Target, an anti-sigma factor antagonist from an Ignavibacteriales bacterium: MHSDLLFDLEEFMTDVVDGIPTLTINIKYPSFKDINEFKNSLNNILCDYNKIIIDFSNCDFIDSVILGAVVIAHKQLQKQGGGILTITSPGKMRFLFGQTGIDRVIMNYDTKAEALESIRV

Starting design, a 64-residue minibinder: SVVREEEHEIPLDDDLYWRVVITTDEDGRKSLRLYRVGDDGETELFRTDDDERAELAADVLLNN

Computed backbone of the complex, before any changes:
């Protein structure tokens, strides 16, 4: 029975550290089938927070439309003095951030610790 | 055939934006194309000819 609990990871997880929420995406290839649940998870957090970290480090690739949702949310949060920070692994996701141009407007970090540190300074 | 075309821009940075092109055919079916437009020209990022996916993408990108 206990082994099931060790591997019961939610596709979208939320935690809060130092008053900053992180939405973690535990889907290797998020696609159109995931966009509604992604939007819902993000919007639920944004009811209470204007600054958020989105952790894509478990993603190898993602549909650009989902990144579009991130850009739109980031722009809205900036109107409130907040914004979105992201975490990606090197490789395909980092290349995608460059290809879409998103890395010109949304800061991207290697680790959650680095993202949190950027907020404190 | 296409009977309606919408074009929207999402600015990202100086001389860098996304372009969203939505087309509607004679049967009312939608298609969507997403482009990154910058100094170096235009790059297609995403496309769909599926009506349901085009509507969903338009909603996401245009915040409607």
């Amino acid at each position: 029975m206990h082994s099931d609990l060790l591997f019961d990871l939610e596709e979208f997880m939320t935690d809060v550290v130092d008053g900053i929420p992180t939405l973690t995406i535990n889907i290797k290839y998020p696609s159109f089938k995931d966009i509604n649940e992604f939007k819902n998870s993000l919007n639920n957090i944004l009811c209470d927070y204007n600054k958020i970290i989105i952790d894509f480090s478990n993603c190898d690739f993602i549909d650009s439309v989902i990144l579009g949702a991130v850009v739109i949310a980031h722009k809205q949060l900036q109107k409130q003095g907040g914004g979105i920070l992201t975490i990606t692994s090197p490789g395909k996701m980092r290349f995608l951030f460059g290809q879409t141009g998103i890395d010109r407007v949304i800061m991207n970090y290697d680790t959650k610790a680095e993202a949190l540190e950027s907020i404190r300074v | 055939s296409v009977v309606r075309e919408e074009e929207h821009e999402i600015p990202l940075d100086d001389d860098l934006y996304w372009r969203v092109v939505i087309t509607t055919d004679e049967d009312g079916r939608k298609s969507l194309r997403l482009y990154r437009v910058g100094d170096d020209g235009e790059t297609e990022l995403f496309r769909t000819d599926d009506d349901e996916r085009a509507e969903l993408a338009a909603d996401v990108l245009l915040n409607n």

The site lay mostly on target helices. It included a nonpolar surface (F32, I35, V65, G68, A69, V71, I72), the nearby K39 and K75, and the stretch from Q99 to R104. The binder faced it with four strands and a helix. All structures and binding outcomes here were computed, not measured.

## Variant 1: D14E

Binder D14, in a loop, only grazed target R104. Incorporating D14E was predicted to leave affinity about the same. E14 also only grazed R104, so the longer acid apparently added little. The starting design remained the parent sequence, the best so far and the base for the next swaps.

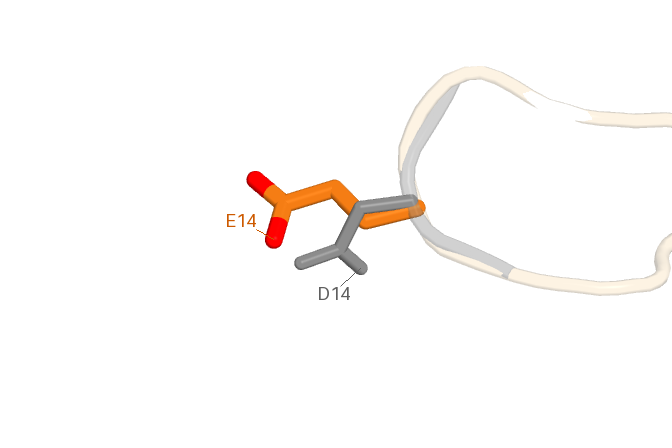
D14E, with no target residue near enough to draw; close-ups show old side chains in gray, new ones in orange and target residues in blue. Here and below, any dashes link polar atoms that lie close in one sampled model; the text follows the consensus of the predictions, so the two can differ.

## Variant 2: D13Y/W18I/V60F

On the binder's strands, D13 formed a salt bridge with target R104, while W18 lay against target G68 and V71 and hydrogen-bonded to the T100 backbone. Helix residue V60 touched target I35, V65 and A69. The predicted outcome was a large loss of binding. No reliable complex emerged, so the lost charge, lost indole and added bulk could not be told apart. The swaps were dropped.

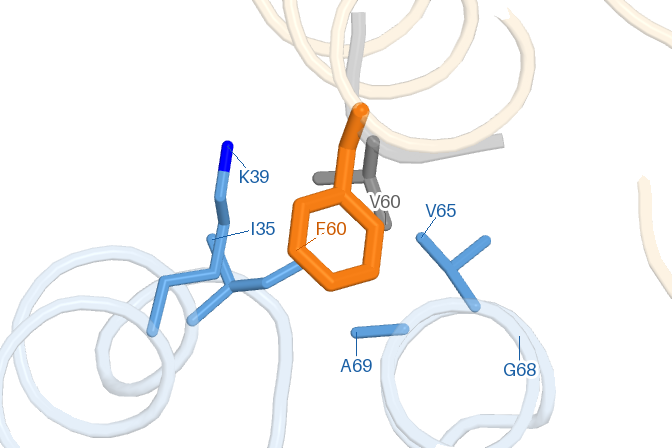
V60F laid onto the parent's pose, with target I35, K39, V65, G68 and A69.

## Variant 3: V60T

This swap changed only binder V60, which sat against target I35, V65 and A69. The binder bearing V60T engaged the target more tightly in the model. T60 kept V65 and A69 and hydrogen-bonded to target K39, while binder L12 gained target V71 and binder W18 gained target L67. Threonine is shaped like valine but carries a hydroxyl, which probably suited this border between nonpolar surface and a lysine. The variant became the parent sequence.

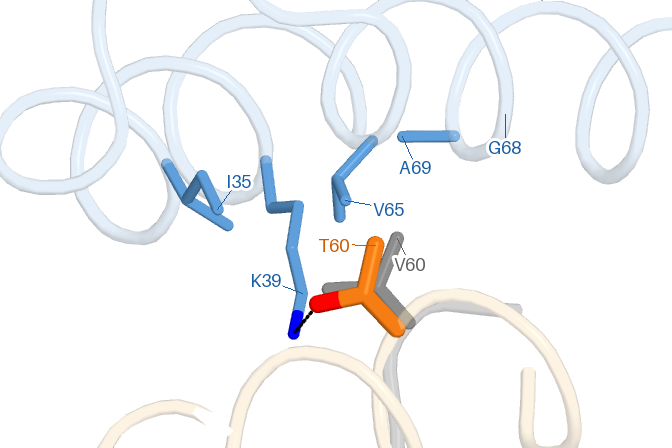
V60T with target I35, K39, V65, G68 and A69.

## Variant 4: F46N/A57L/L61A

Binder F46, on the fourth strand, and A57, on the helix, both touched target F32 and V65. Binder L61 covered target G68. When these swaps were introduced, predicted binding was greatly weakened. L57 still met V65, but N46 only brushed target S64 and A61 made no lasting contact. Despite gains elsewhere, the hydrogen bonds to target K39 and K75 disappeared. Shrinking two hydrophobic side chains may have unseated the binder, and the set was discarded.

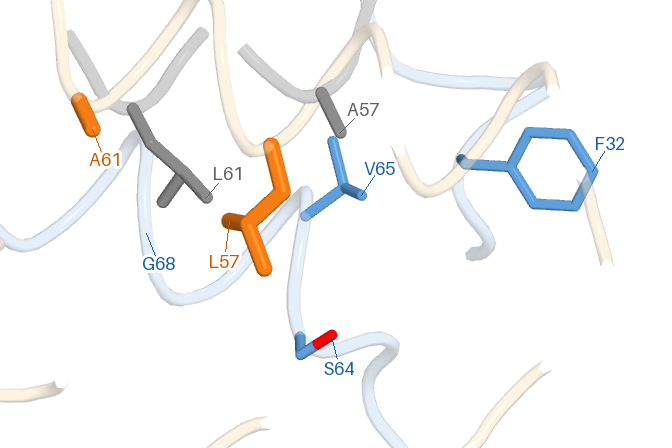
A57L and L61A with target F32, S64, V65 and G68.

## Variant 5: W18S

Binder W18, on the second strand, rested on target L67 and G68 and hydrogen-bonded to the T100 backbone. Incorporating W18S was predicted to reduce affinity sharply, and the model could not place the binder with confidence. Glycine leaves room on a helix surface for a broad ring, and serine was presumably too small to fill it or reach T100. W18 stayed.

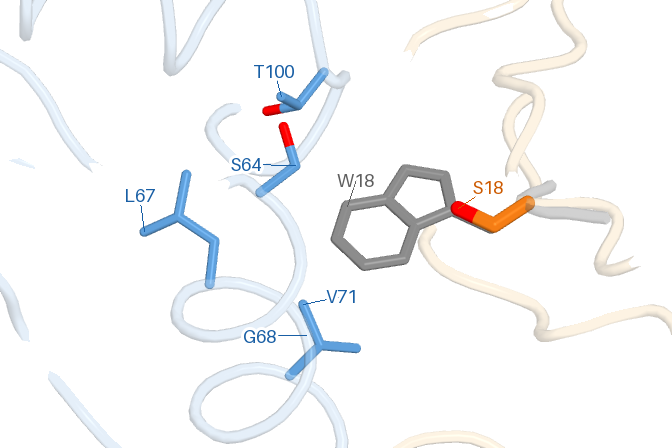
W18S laid onto the parent's pose, with target S64, L67, G68, V71 and T100.

## Variant 6: L12N/D13M/F46Y

Binder L12 touched target V71 and G101, binder D13 paired with target R104, and binder F46 met target F32 and V65. The computed outcome was a severe loss of binding, with no trustworthy pose. Removing a hydrophobic contact and a salt bridge from the first strand could account for it, but no swap was isolated. None was kept.

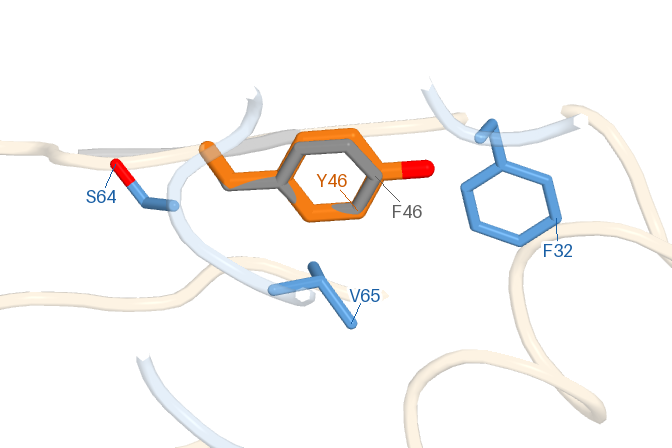
F46Y laid onto the parent's pose, with target F32, S64 and V65.

## Variant 7: D13Q/R53V

Binder D13 held the salt bridge to target R104, and helix residue R53 leaned on target F32. The binder bearing both swaps was predicted to engage the target less tightly than the parent sequence. Neutral Q13 only skimmed target R104 and V105. V53 still reached F32, but binder F46, L56 and A57 lost it. Either the missing charge pair or the thinner cover on F32 could have been responsible, and the parent stood.

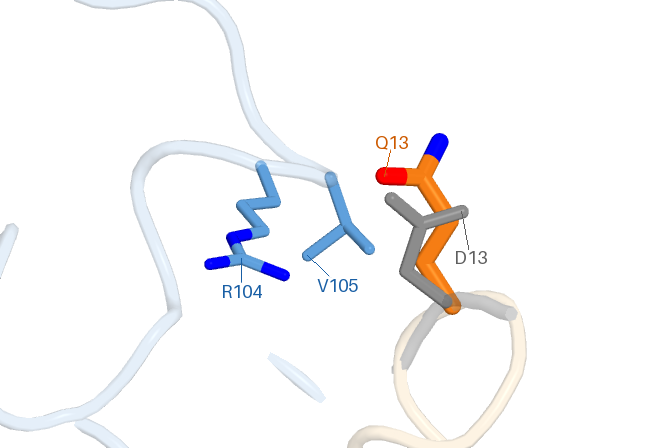
D13Q with target R104 and V105.

## Variant 8: I10M/L45A/D59R

Binder I10 touched target I72. Binder L45 met target T100 and made a backbone hydrogen bond with S64, and binder D59 formed a salt bridge with target K39. With these swaps introduced, modelled binding was much weakened and the pose became uncertain. Arginine may have repelled K39, and alanine may have left a gap beside T100. All three were dropped.

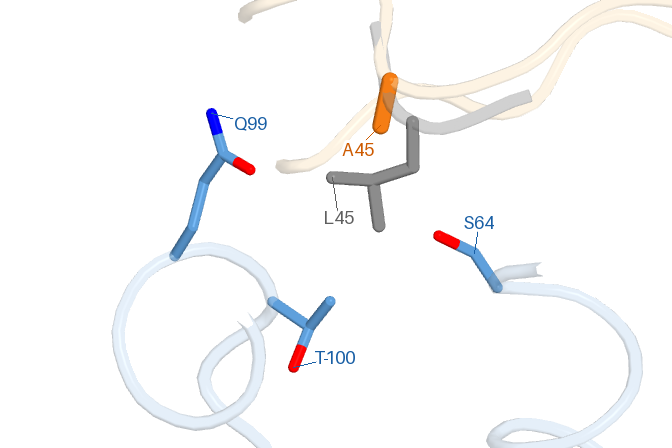
L45A laid onto the parent's pose, with target S64, Q99 and T100.

## Variant 9: T60I

Binder T60 hydrogen-bonded to target K39 and touched V65 and A69. Incorporating T60I was predicted to reduce affinity. I60 met target I35 and V65 but could not make the hydrogen bond, and binder W18 and L61 lost target L67 and G68, respectively. Threonine had now outperformed both valine and isoleucine, which suggested that the hydroxyl mattered more than extra hydrophobic surface. T60 was retained.

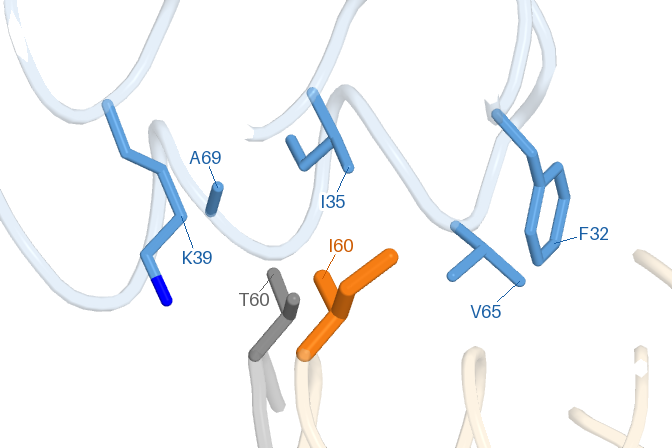
T60I with target F32, I35, K39, V65 and A69.

## Variant 10: R53P/L61E

In the binder's helix, R53 contacted target F32 and L61 contacted target G68. The expected outcome of R53P/L61E was a large loss of binding. No dependable pose was found. Proline can disrupt a helix, and glutamate would put a charge against nonpolar surface, so either might have done the damage. The parent sequence was unchanged.

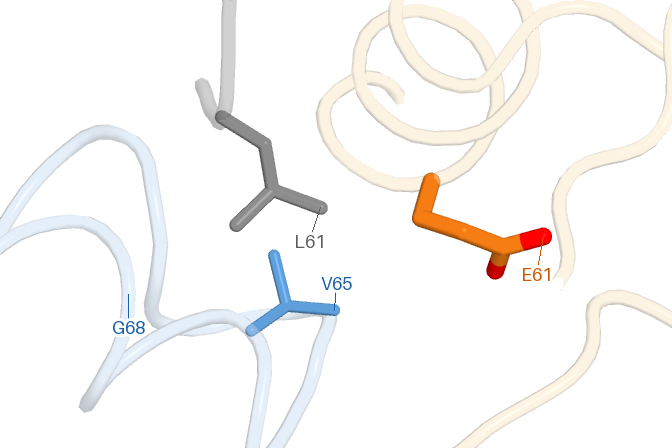
L61E laid onto the parent's pose, with target V65 and G68.

## Variant 11: P11E/R36Q/L61Y

Binder P11 hydrogen-bonded through its backbone to target K75, and binder L61 covered target G68. R36, on the binder's third strand, bonded to the target's Q99 backbone and touched T100, close to the like charge of R104. This variant engaged the target far less tightly in the prediction. E11 kept the K75 bond, Q36 bonded to the T100 backbone instead, and Y61 added a bond to the target's S64 backbone. However, binder L12 lost target V71 and G101, and D13 no longer lay against target R104. The new polar contacts apparently did not offset a loosened first strand, and the swaps were dropped.

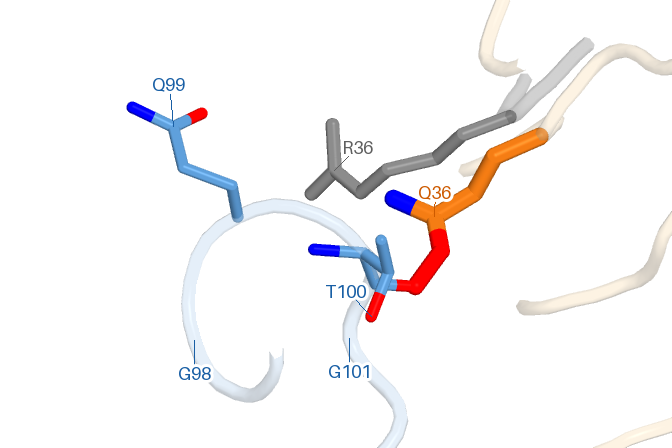
R36Q with target G98, Q99, T100 and G101.

## Variant 12: R36K/F46Y/N63M

Binder R36 bonded to the target's Q99 backbone near R104, binder F46 touched target F32 and V65, and binder N63, in a loop, grazed target I72. When these swaps were introduced, predicted binding improved. K36 kept the backbone bond and lay along both Q99 and T100, with the close approach of like charges no longer seen. Y46 met target D63 and V65, M63 still only grazed I72, and binder T60 gained target I35.

Less repulsion from R104 was one possible reason, though no swap could be credited alone. F46Y was evidently tolerable here, which cast suspicion on its companions in variant 6. All three entered the parent sequence.

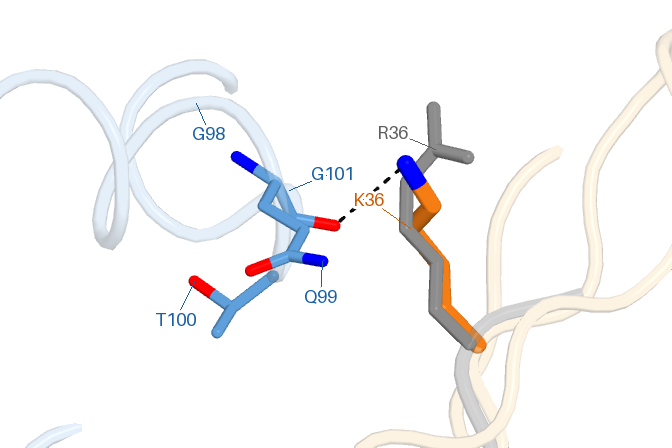
R36K with target G98, Q99, T100 and G101.

## Variant 13: I10P/K36E

Binder I10, on the first strand, touched target I72, and binder K36 bonded to the target's Q99 backbone. Incorporating I10P/K36E was predicted to reduce affinity greatly, leaving no credible pose. Proline may have distorted the strand, and glutamate cannot donate a hydrogen bond to a backbone carbonyl as lysine can. Neither swap was kept.

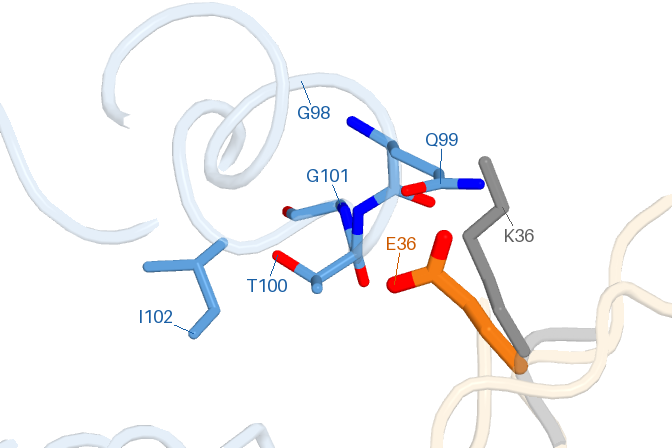
K36E laid onto the parent's pose, with target G98, Q99, T100, G101 and I102.

## Variant 14: P11D/R53Q

Binder P11 made its backbone bond to target K75, and binder R53 rested on target F32. The predicted outcome was no real change in binding. D11 and Q53 preserved both contacts, probably because the first relied on the main chain and the second did not need a charge. The parent sequence stayed as it was.

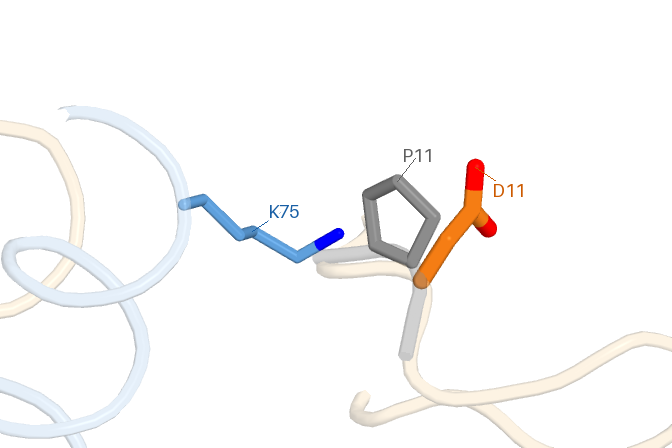
P11D with target K75.

## Variant 15: P11Q/W18G

Binder P11 bonded to target K75, while binder W18 spanned target L67, G68 and T100. The binder bearing P11Q/W18G was predicted to engage the target far less tightly, and its placement was unreliable. Position 11 had accepted aspartate, whereas W18S alone had been very costly, so losing the indole was the likelier cause. The pair was discarded.

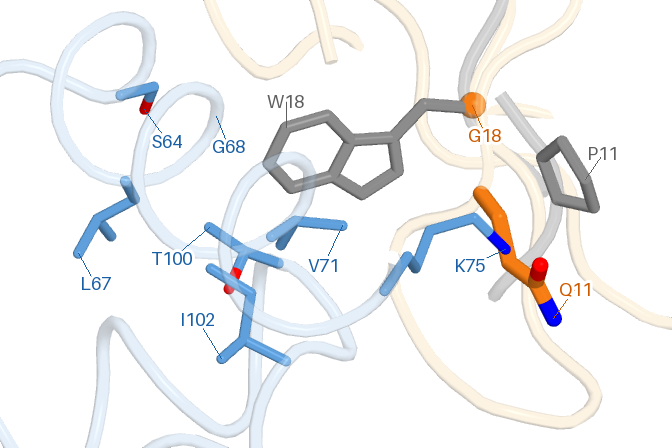
W18G and P11Q laid onto the parent's pose, with target S64, L67, G68, V71, K75, T100 and I102.

## Variant 16: L45F/A57L

Binder L45, on the fourth strand, touched target T100 and made a backbone bond with S64. Helix residue A57 touched target V65. When both swaps were introduced, computed binding improved. F45 lay against target Q99 and T100, and L57 against target S64 and V65. Binder I10, D13 and W18 gained target K75, V105 and V71, respectively, although Y46 lost target D63 and V65, and L12 lost V71.

The larger hydrophobic side chains probably filled the interface better, but their shares could not be separated. A57L had also appeared in variant 4, so its companions there looked more to blame. This became the parent sequence.

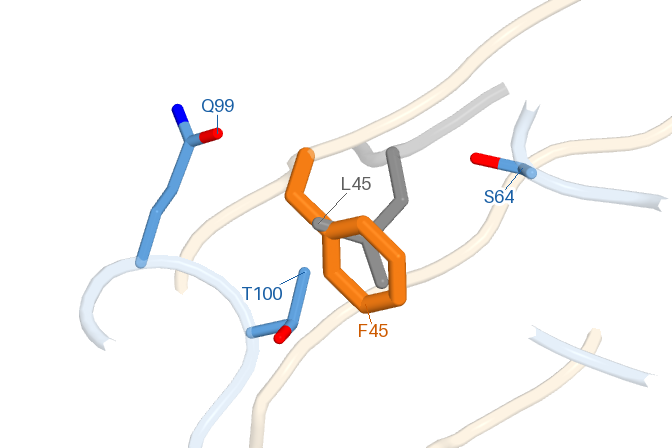
L45F with target S64, Q99 and T100.

## Variant 17: L16F/E52D/L56D

Binder L16, on the second strand, touched target G101 and R104. In the binder's helix, E52 had no stable contact and L56 met target F32, I35 and V65. Incorporating these swaps was predicted to reduce affinity sharply. F16 kept the old contacts and D52 still made none, but D56 retained only F32. Binder D13 and K36 also stopped lying against target R104 and T100, respectively. A short acid on the hydrophobic patch was the most plausible cause, and the swaps were dropped.

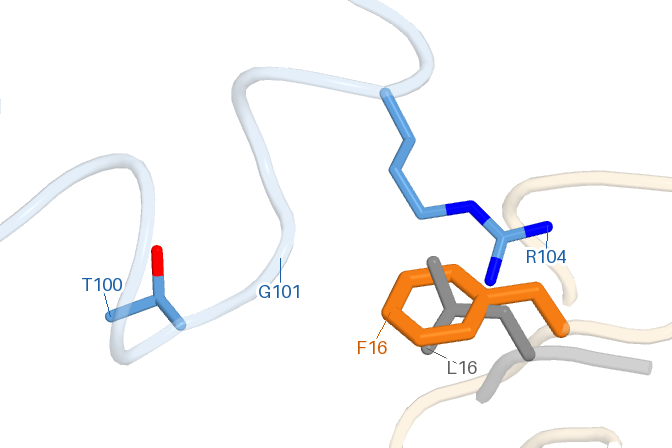
L16F with target T100, G101 and R104.

## What the predictions favor

The best design was variant 16, carrying R36K/L45F/F46Y/A57L/T60-for-valine and N63M. Its modelled interface was confident, and its predicted binding was far better than that of the start.

Final sequence: SVVREEEHEIPLDDDLYWRVVITTDEDGRKSLRLYKVGDDGETEFYRTDDDERAELLADTLLMN

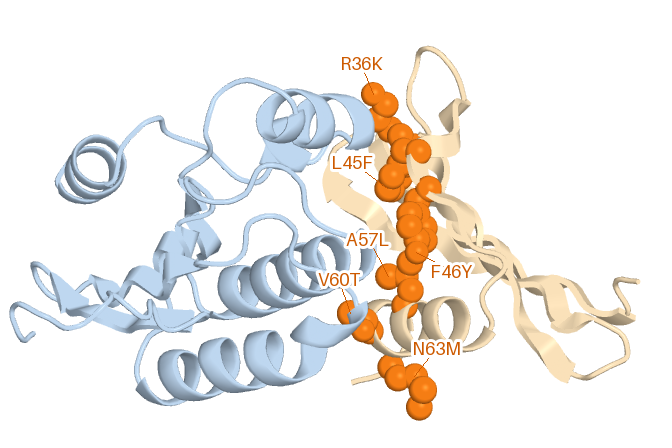
The final complex, with the target in pale blue, the binder in pale orange and side chains that differ from the start as orange spheres.

The clearest preferences came from single swaps. The predictions favored tryptophan at binder position 18, covering target L67, G68 and V71 and bonding to the T100 backbone. At position 60 they favored threonine, small enough to sit by target A69 and polar enough to bond to K39.

The remaining preferences rested on combined swaps. On the binder's helix, leucines at 56, 57 and 61 covered the target's nonpolar surface from F32 and I35 to V65, G68 and I72. Binder F45 and K36 suited target Q99 and T100, position 46 accepted either aromatic residue tried, and an acid at 13 paired with target R104. Positions 11, 14 and 53 tolerated modest polar swaps.

The predictions argued against shrinking binder W18 or replacing T60 with a purely hydrophobic residue. Less certainly, they disfavored neutralizing D13, putting acids at 36, 56 or 61, placing a positive charge opposite target K39, and adding proline at 10 or 53.